# Fitting a nanobody to a corrinoid adenosyltransferase

A surface that mixes charged and oily side chains sets a binder two tasks: covering the nonpolar ones while giving partners to any polar groups it buries. This site on a corrinoid adenosyltransferase from Chloroflexota posed that problem across several helices and their neighbouring loops. All structures and binding changes below were computed, not measured.

Target sequence: MAEFFTGRGDDGTTGLLGPERIPKHHPRAEAMGAVDEAAAALGLARALLTDESLRSTLLDAQRDLYHLMAEVAAPGEAAGRFRVIDAARVAWLEDEIRRLSHGLRVPSGFVVGGDSPPGGALDLARTVVRRAERRLAGLVDDGQVENVQLLRYLNRLSSLCFVMILAEYQRSGIDPTPARR

Starting nanobody: QVQLVESGGGLVQAGGSLRLACIASGRTFDTGTMAWFRQAPGKEREFVAAIRRSEGKTYYGESVKGRFTISRDNAKNTVYLQMNRLKPEDTAVYFCAAQEIELDIVINPQLYGFWGQGTQVTVSS

Predicted complex (target, then binder):
């Protein structure tokens, strides 16, 4: 973990968790960067939220993303050393989504984000997570990442973000803004 | 990862029937509730019907209740929409959608992570 952020990227390359270095534009580096940004976006949302349960859920997700990023950064045989995200962690996300969705009043149409600062931050986080998911899907399809639970994790995480937006709005007495007038 | 492909659309006279099918492929283990939405030109995408994977509970939009029937064949990863007594107002592109996990909330399209490309249904008067 400590070697994950070494500062050795000045030559247009970045280090993997292992002996290899790759160009910063390499698909693996793009995926790691997208996951790193997703964790930061969750952190911004957590900083703006006041509900302690929601904050705790986001912190746990951020920690999971660090493990996910470490496994993605570990090429080939080294990946097993960093394998932490499994079916149980995905199940945890699914349970959180169900818990937060229980009793929600939900609009029938599309809504736009930004009706509150934490809602806006969660909406941004959702889209960043979805981009990370697309990058990781490419690595899985190419056989460069074998743990499909990482992909399932990102998929569920973006759903959590959306459900959390709606839960936060409902707790705050905010009516979501429709995408259409 | 999960692909949804619709079929069965077309042109039909008012009062007629059509049956749409949506076949899911790929990592279909991750498909929970499946649904149909529709969108007419210039209108917002509208919830039509949904069916839960686990117990097969069905949900219908008010404008189609009593006329449309959703069903699911889990062994074939296929969802069907039987549309009876079609009206010109039913003219739309019909989209198959799936939730990544099974939620009680079925009417909001933003809670569906997988979508087909849609199939056109045209009802002539």

Numbering runs sequentially along each chain and follows no antibody scheme. The starting nanobody made most of its contacts through its third binding loop, CDR3, with help from CDR1 and the framework. Each mutant was built on the best design so far, the incumbent, and compared with it.

## 1. E100T/I107P

In CDR3, E100 lay against target N155 and R156, and I107 against target S108. The double mutant was predicted to be a stronger binder than the starting design and became the incumbent.

T100 hydrogen-bonded to target N155, while P107 kept the contact with target S108. A short hydroxyl side chain may have suited the nearby amide, and proline may have stiffened the loop, but their effects could not be separated.

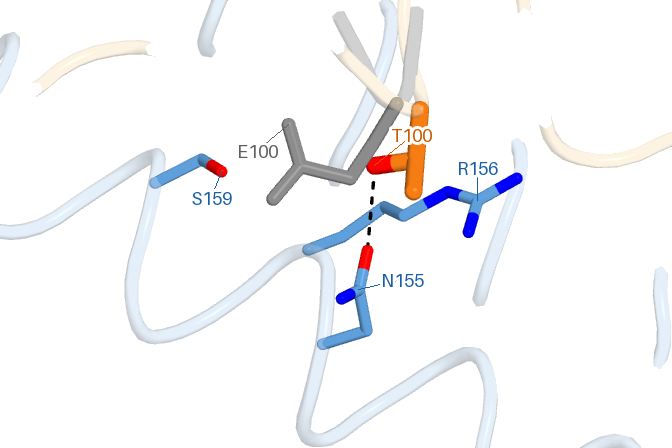
E100T near target N155, R156 and S159, with the old side chain gray, the new one orange and target residues blue. The close-ups each come from a single predicted structure, whose polar contacts are dashed; only those that persist from model to model count as bonds in the text.

## 2. F29Y/Q99I/G113H

F29 in CDR1 only grazed target R152. In CDR3, Q99 had no lasting contact and G113 brushed target R130. With these mutations, the target was expected to be held more tightly, and all three were kept.

Y29 hydrogen-bonded to target E133 and rested on L151 and N155, while I99 just reached target S159. H113 lay against target R130 and hydrogen-bonded to it, N155 and S159. Both new rings offered polar groups to a polar helical surface, a plausible source of the gain.

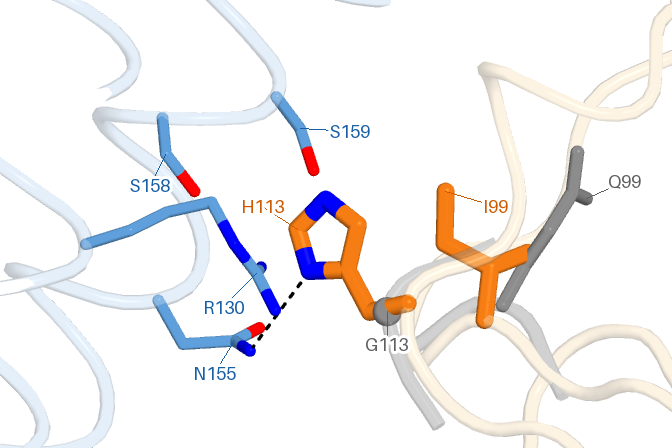
G113H and Q99I near target R130, N155, S158 and S159.

## 3. R27K/Y29V/N108D/L111I

In CDR1, R27 formed a salt bridge with target D141, and Y29 bonded to target E133. In CDR3, N108 touched target V106 and bonded to the backbone of target P107 and G109, while L111 sat on target F162. These mutations were predicted to undermine the interaction severely, and the incumbent stayed.

No reliable pose emerged, so there were no new contacts to inspect. Valine lacked the tyrosine hydroxyl, and aspartate could not donate hydrogen bonds as asparagine did; either might have mattered.

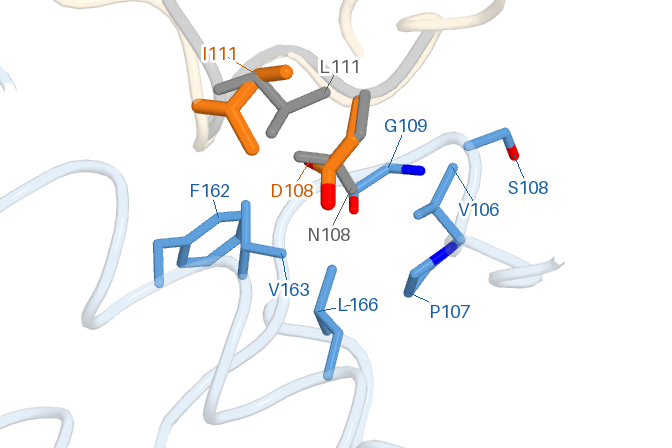
N108D and L111I overlaid on the incumbent's pose, near target V106, P107, G109 and F162.

## 4. R27K/T100A/L111D

Binder R27 paired with target D141, T100 bonded to target N155, and L111 covered target F162. This mutant was a far weaker predicted binder than the incumbent and was dropped.

Its placement on the target was uncertain. Putting a carboxylate against an aromatic ring was a likely cost, though alanine also removed a hydrogen-bonding group.

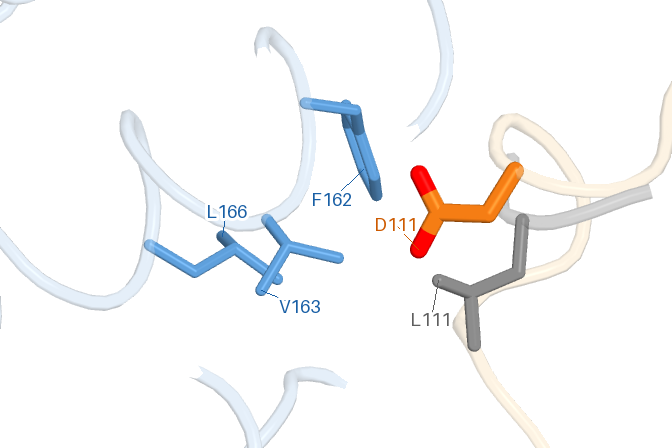
L111D overlaid on the incumbent's pose, near target F162, V163 and L166.

## 5. T100I/I101Q/L111Y

T100 bonded to target N155, and I101 lay on target I97 and R156. L111 touched target F162. Had these mutations been adopted, the predicted hold on the target would have been much weaker, so they were discarded.

No trustworthy complex was obtained. The first two swaps put an oily group beside an amide and an amide beside an oily group, which may have spoiled both matches. Tyrosine could also have crowded target F162.

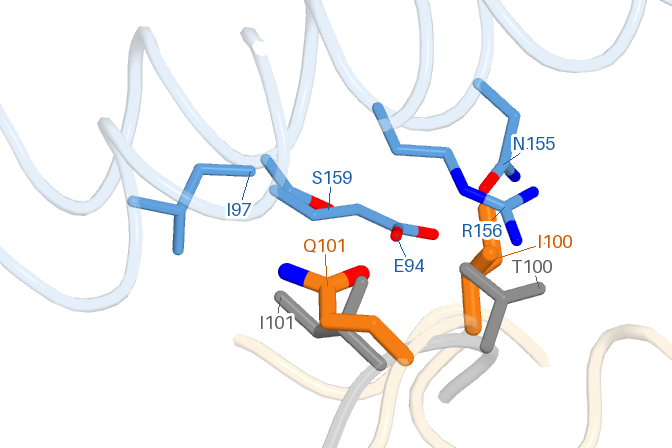
I101Q and T100I overlaid on the incumbent's pose, near target I97, N155 and R156.

## 6. D30Y/T100D/Q110L/H113Y

D30 in CDR1 formed salt bridges with target R152 and R156, while T100 and H113 both bonded to target N155. Q110 lay among target F110, V111 and F162 and bonded to the V111 backbone. The modelled interaction was badly undermined by these changes, and none was retained.

The mutant found no convincing pose. Several polar pairings had been disturbed at once, so no single mutation could be blamed.

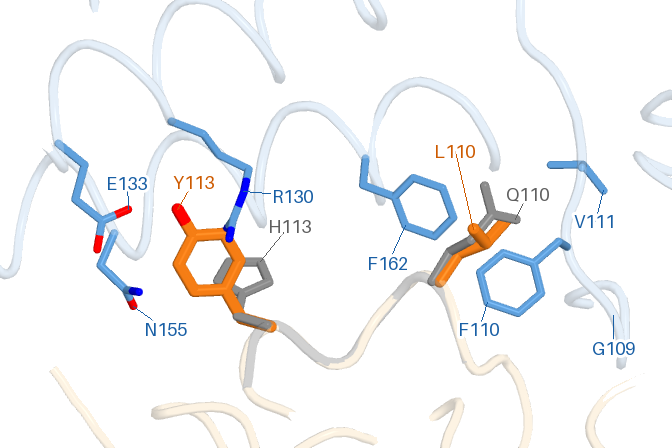
H113Y and Q110L overlaid on the incumbent's pose, near target F110, V111, R130 and N155.

## 7. N108M/Q110N

Binder N108 touched target V106 and bonded to the target loop's backbone, and Q110 bonded to the backbone of target V111. The mutant was predicted to bind more strongly and became the incumbent.

M108 gave up the hydrogen bonds but spread across target V106, P107, V111, F162 and L166. The shorter N110 kept its backbone bond and its contacts with target F110 and F162. Filling a hydrophobic patch with a flexible side chain probably outweighed the lost bonds, although methionine was not tested alone.

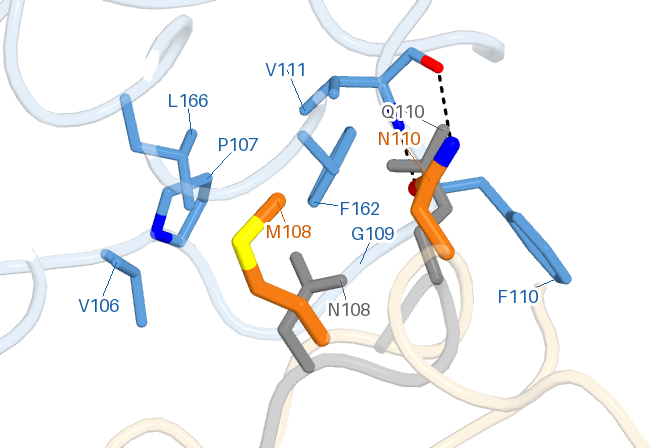
N108M and Q110N near target V106, P107, F110, V111, F162 and L166.

## 8. P107F/M108L/P109H

Binder P107 touched target V106 and S108, M108 filled the hydrophobic patch, and P109 rested on target G109 and F110. With this trio, the target was expected to be held more weakly, so the incumbent remained.

F107 touched only target S108, and L108 no longer reached target V111 or L166. H109 added a backbone-to-backbone bond with target G109, but binder D30 lost its bridge to target R152 and framework R45 left target F110. Leucine's shorter reach and the loss of both prolines may have loosened the fit.

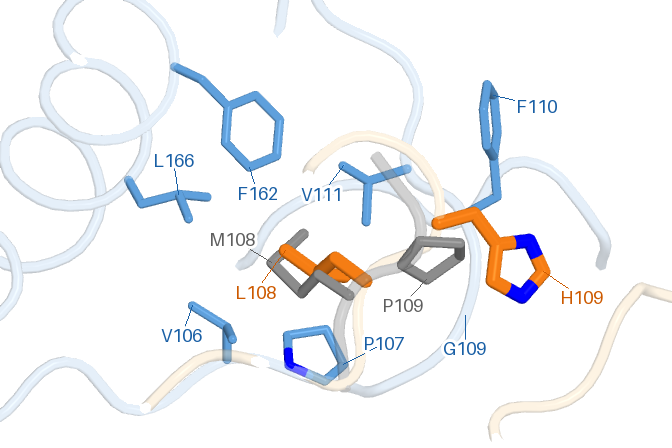
M108L and P109H near target V106, G109, F110, V111, F162 and L166.

## 9. N110S/H113G

Binder N110 bonded to the backbone of target V111, and H113 to target R130 and N155. Trimming both was predicted to weaken the interaction greatly, and the mutant was set aside.

The resulting pose was too uncertain to interpret. Glycine had no side chain to bond with, and serine may have been too short to replace asparagine.

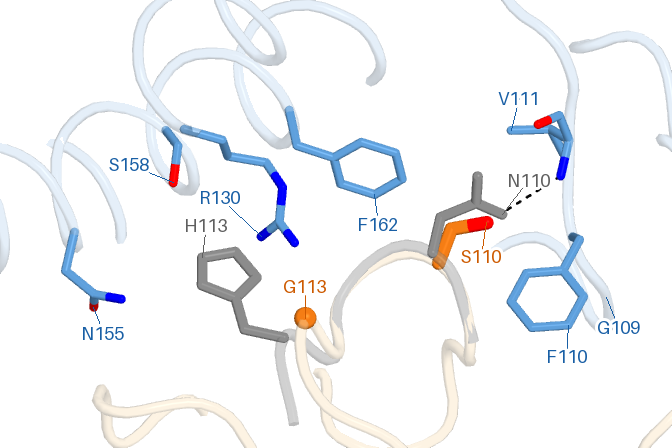
N110S and H113G near target F110, V111, R130 and N155.

## 10. P107L/N110S

Binder P107 lay on target V106 and S108, and N110 on target F110 and F162, with its bond to the V111 backbone. This mutant was a much poorer predicted binder and was not kept.

Again there was no dependable pose. Serine at 110 had now fared badly even with H113 intact, which cast suspicion on it, but losing the proline remained another explanation.

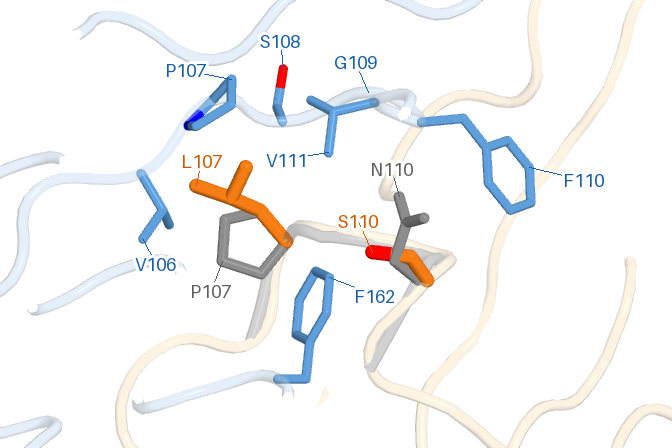
N110S and P107L overlaid on the incumbent's pose, near target V106, S108, F110 and V111.

## 11. N110Y/H113T

N110 bonded to the target loop at V111, while H113 engaged the target's helical R130 and N155. Adopting this pair would have loosened the predicted grip sharply, so the incumbent stood.

The mutant could not be placed with confidence. Both replacements could form hydrogen bonds, but tyrosine was probably too long and threonine too short to reach the same partners.

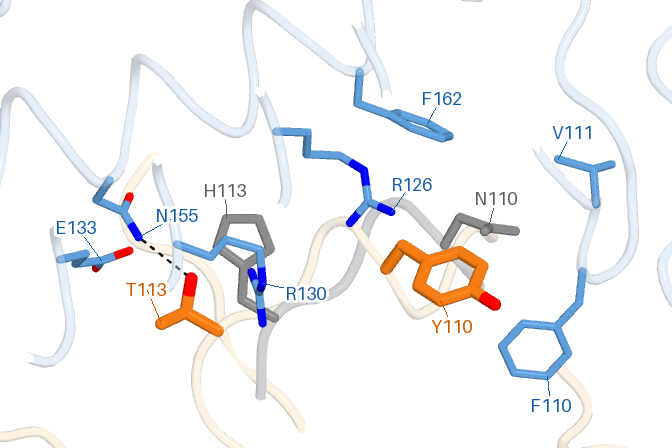
N110Y and H113T near target F110, V111, R130, N155 and F162.

## 12. T31I/R52L/E55D/L103I

T31 in CDR1 and R52 and E55 in CDR2 made no persistent contact with the target. L103 in CDR3 touched target I97. Together the mutations reinforced the modelled interaction, and all four were carried forward.

I103 touched target S101 as well as I97, while binder I101 lost contact with target R156. The other mutated residues stayed clear of the target. Isoleucine may have fitted the helix better, but these small contact changes did not clearly explain the gain.

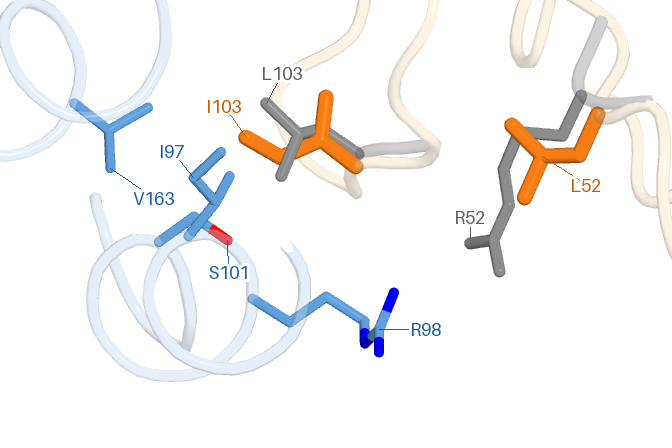
L103I and R52L, shown with target I97, R98, S101 and V163.

## 13. D30N/P109E

D30 formed salt bridges with target R152 and R156, and P109 lay on target G109 and F110. The mutant was predicted to be a weaker binder and was passed over.

Neutral N30 made no steady contact. E109 kept the packing and gained a salt bridge to target R180 and a backbone bond to target G109. However, binder R45 left target F110, and H113 lost its bond to target N155. The new charge pair apparently did not repay these losses.

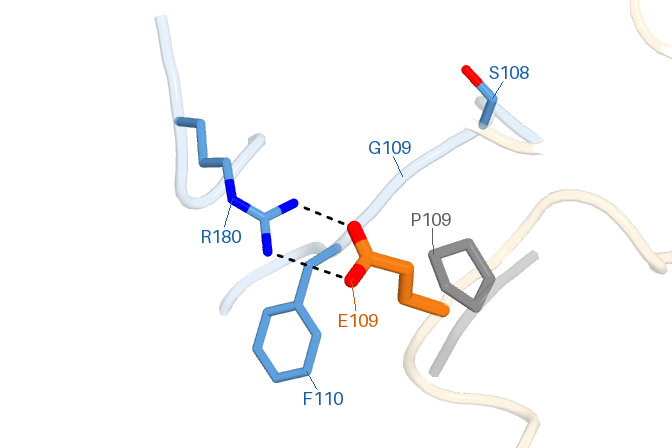
P109E near target S108, G109, F110 and R180.

## 14. I105T/N110Y/H113Y

I105 in CDR3 rested on target L104 and V106, while N110 bonded to target V111 and H113 to target R130 and N155. With these mutations, the expected hold was far weaker, and the incumbent was retained.

No credible pose was found. Threonine brought a hydroxyl to an oily contact, and the tyrosines may have been too bulky for the sites they inherited.

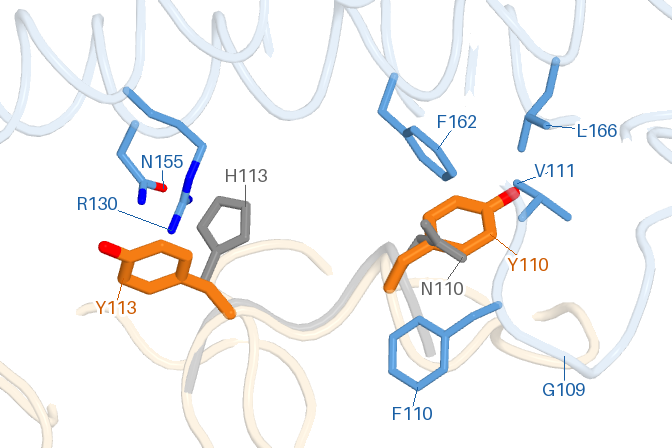
N110Y and H113Y overlaid on the incumbent's pose, near target F110, V111, R130 and N155.

## 15. R27L/I103W

R27 formed its salt bridge with target D141, and I103 touched target I97 and S101. These mutations heavily undermined the predicted interaction and were rejected.

L27 made no lasting contact, and W103 kept target I97 but traded S101 for S159 and V163. Binder Y29 regained contacts that had faded, yet D30 lost both salt bridges and I105 left target L104. The loss of CDR1's charge pairs was a likely cost, perhaps compounded by the large ring shifting the nanobody.

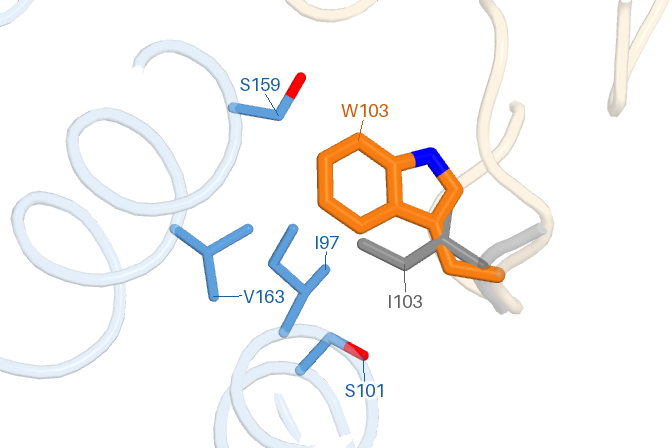
I103W near target I97, S101, S159 and V163.

## 16. I99Y/M108W

I99 had no steady contact, while M108 lay in the patch around target V106, F162 and L166. The mutant was predicted to bind far more weakly, leaving the incumbent in place.

Y99 hydrogen-bonded to target S159, and W108 touched the same residues as methionine had. Binder residues 101–103 gained contacts with target R156 and R98, but I103, I105 and H113 lost packing against target S101, L104 and R130, respectively. The added bulk may have displaced CDR3, though the contacts alone did not account for so large a drop.

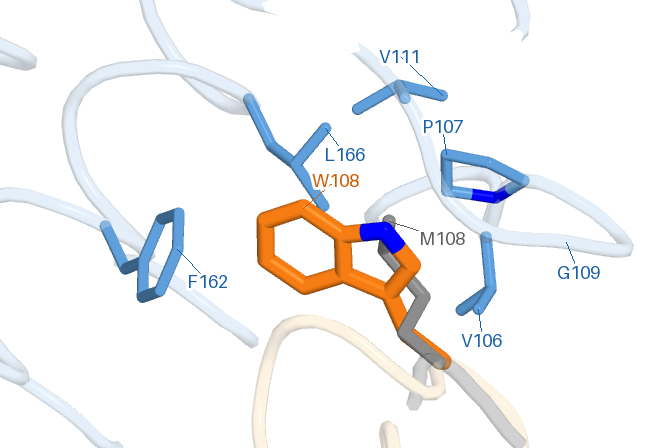
M108W near target V106, P107, V111, F162 and L166.

## What the target wants

The best design was mutant 12, which combined the mutations of mutants 1, 2, 7 and 12. Its interface was modelled with confidence, and its predicted binding was far stronger than that of the starting nanobody.

Final nanobody: QVQLVESGGGLVQAGGSLRLACIASGRTYDIGTMAWFRQAPGKEREFVAAILRSDGKTYYGESVKGRFTISRDNAKNTVYLQMNRLKPEDTAVYFCAAITIEIDIVPMPNLYHFWGQGTQVTVSS

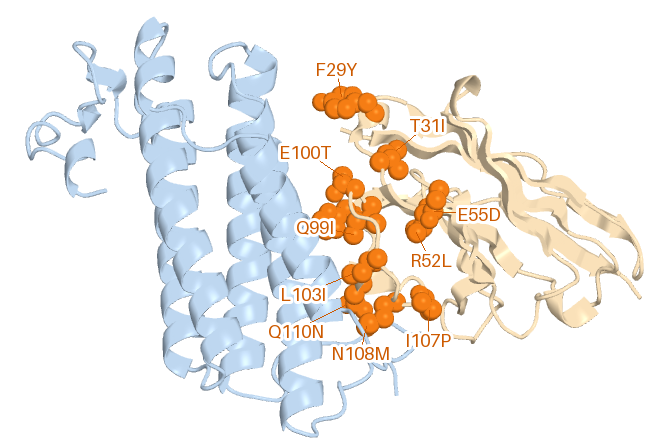
The final complex, with the target pale blue, the binder pale orange and side chains that differ from the start as orange spheres.

The predictions favored moderately sized nonpolar side chains along CDR3: isoleucines at binder positions 101, 103 and 105 against target I97, S101, L104 and V106, flexible M108 in the patch around target F162 and L166, and L111 on target F162. The prolines at binder positions 107 and 109 were also retained.

Around that core, they favored polar groups with suitable reach: T100 for target N155, H113 for target R130 and N155, and an amide at binder position 110 for the target V111 backbone. In CDR1, R27 and D30 supplied opposite charges to target D141 and to target R152 and R156, while framework E44 and R45 rested on target R180 and F110.

The predictions argued against removing those CDR1 charges, putting tryptophan at binder positions 103 or 108, replacing L111 or H113, or losing the amide at 110. Because every mutant carried several changes, these preferences describe combinations more securely than single residues.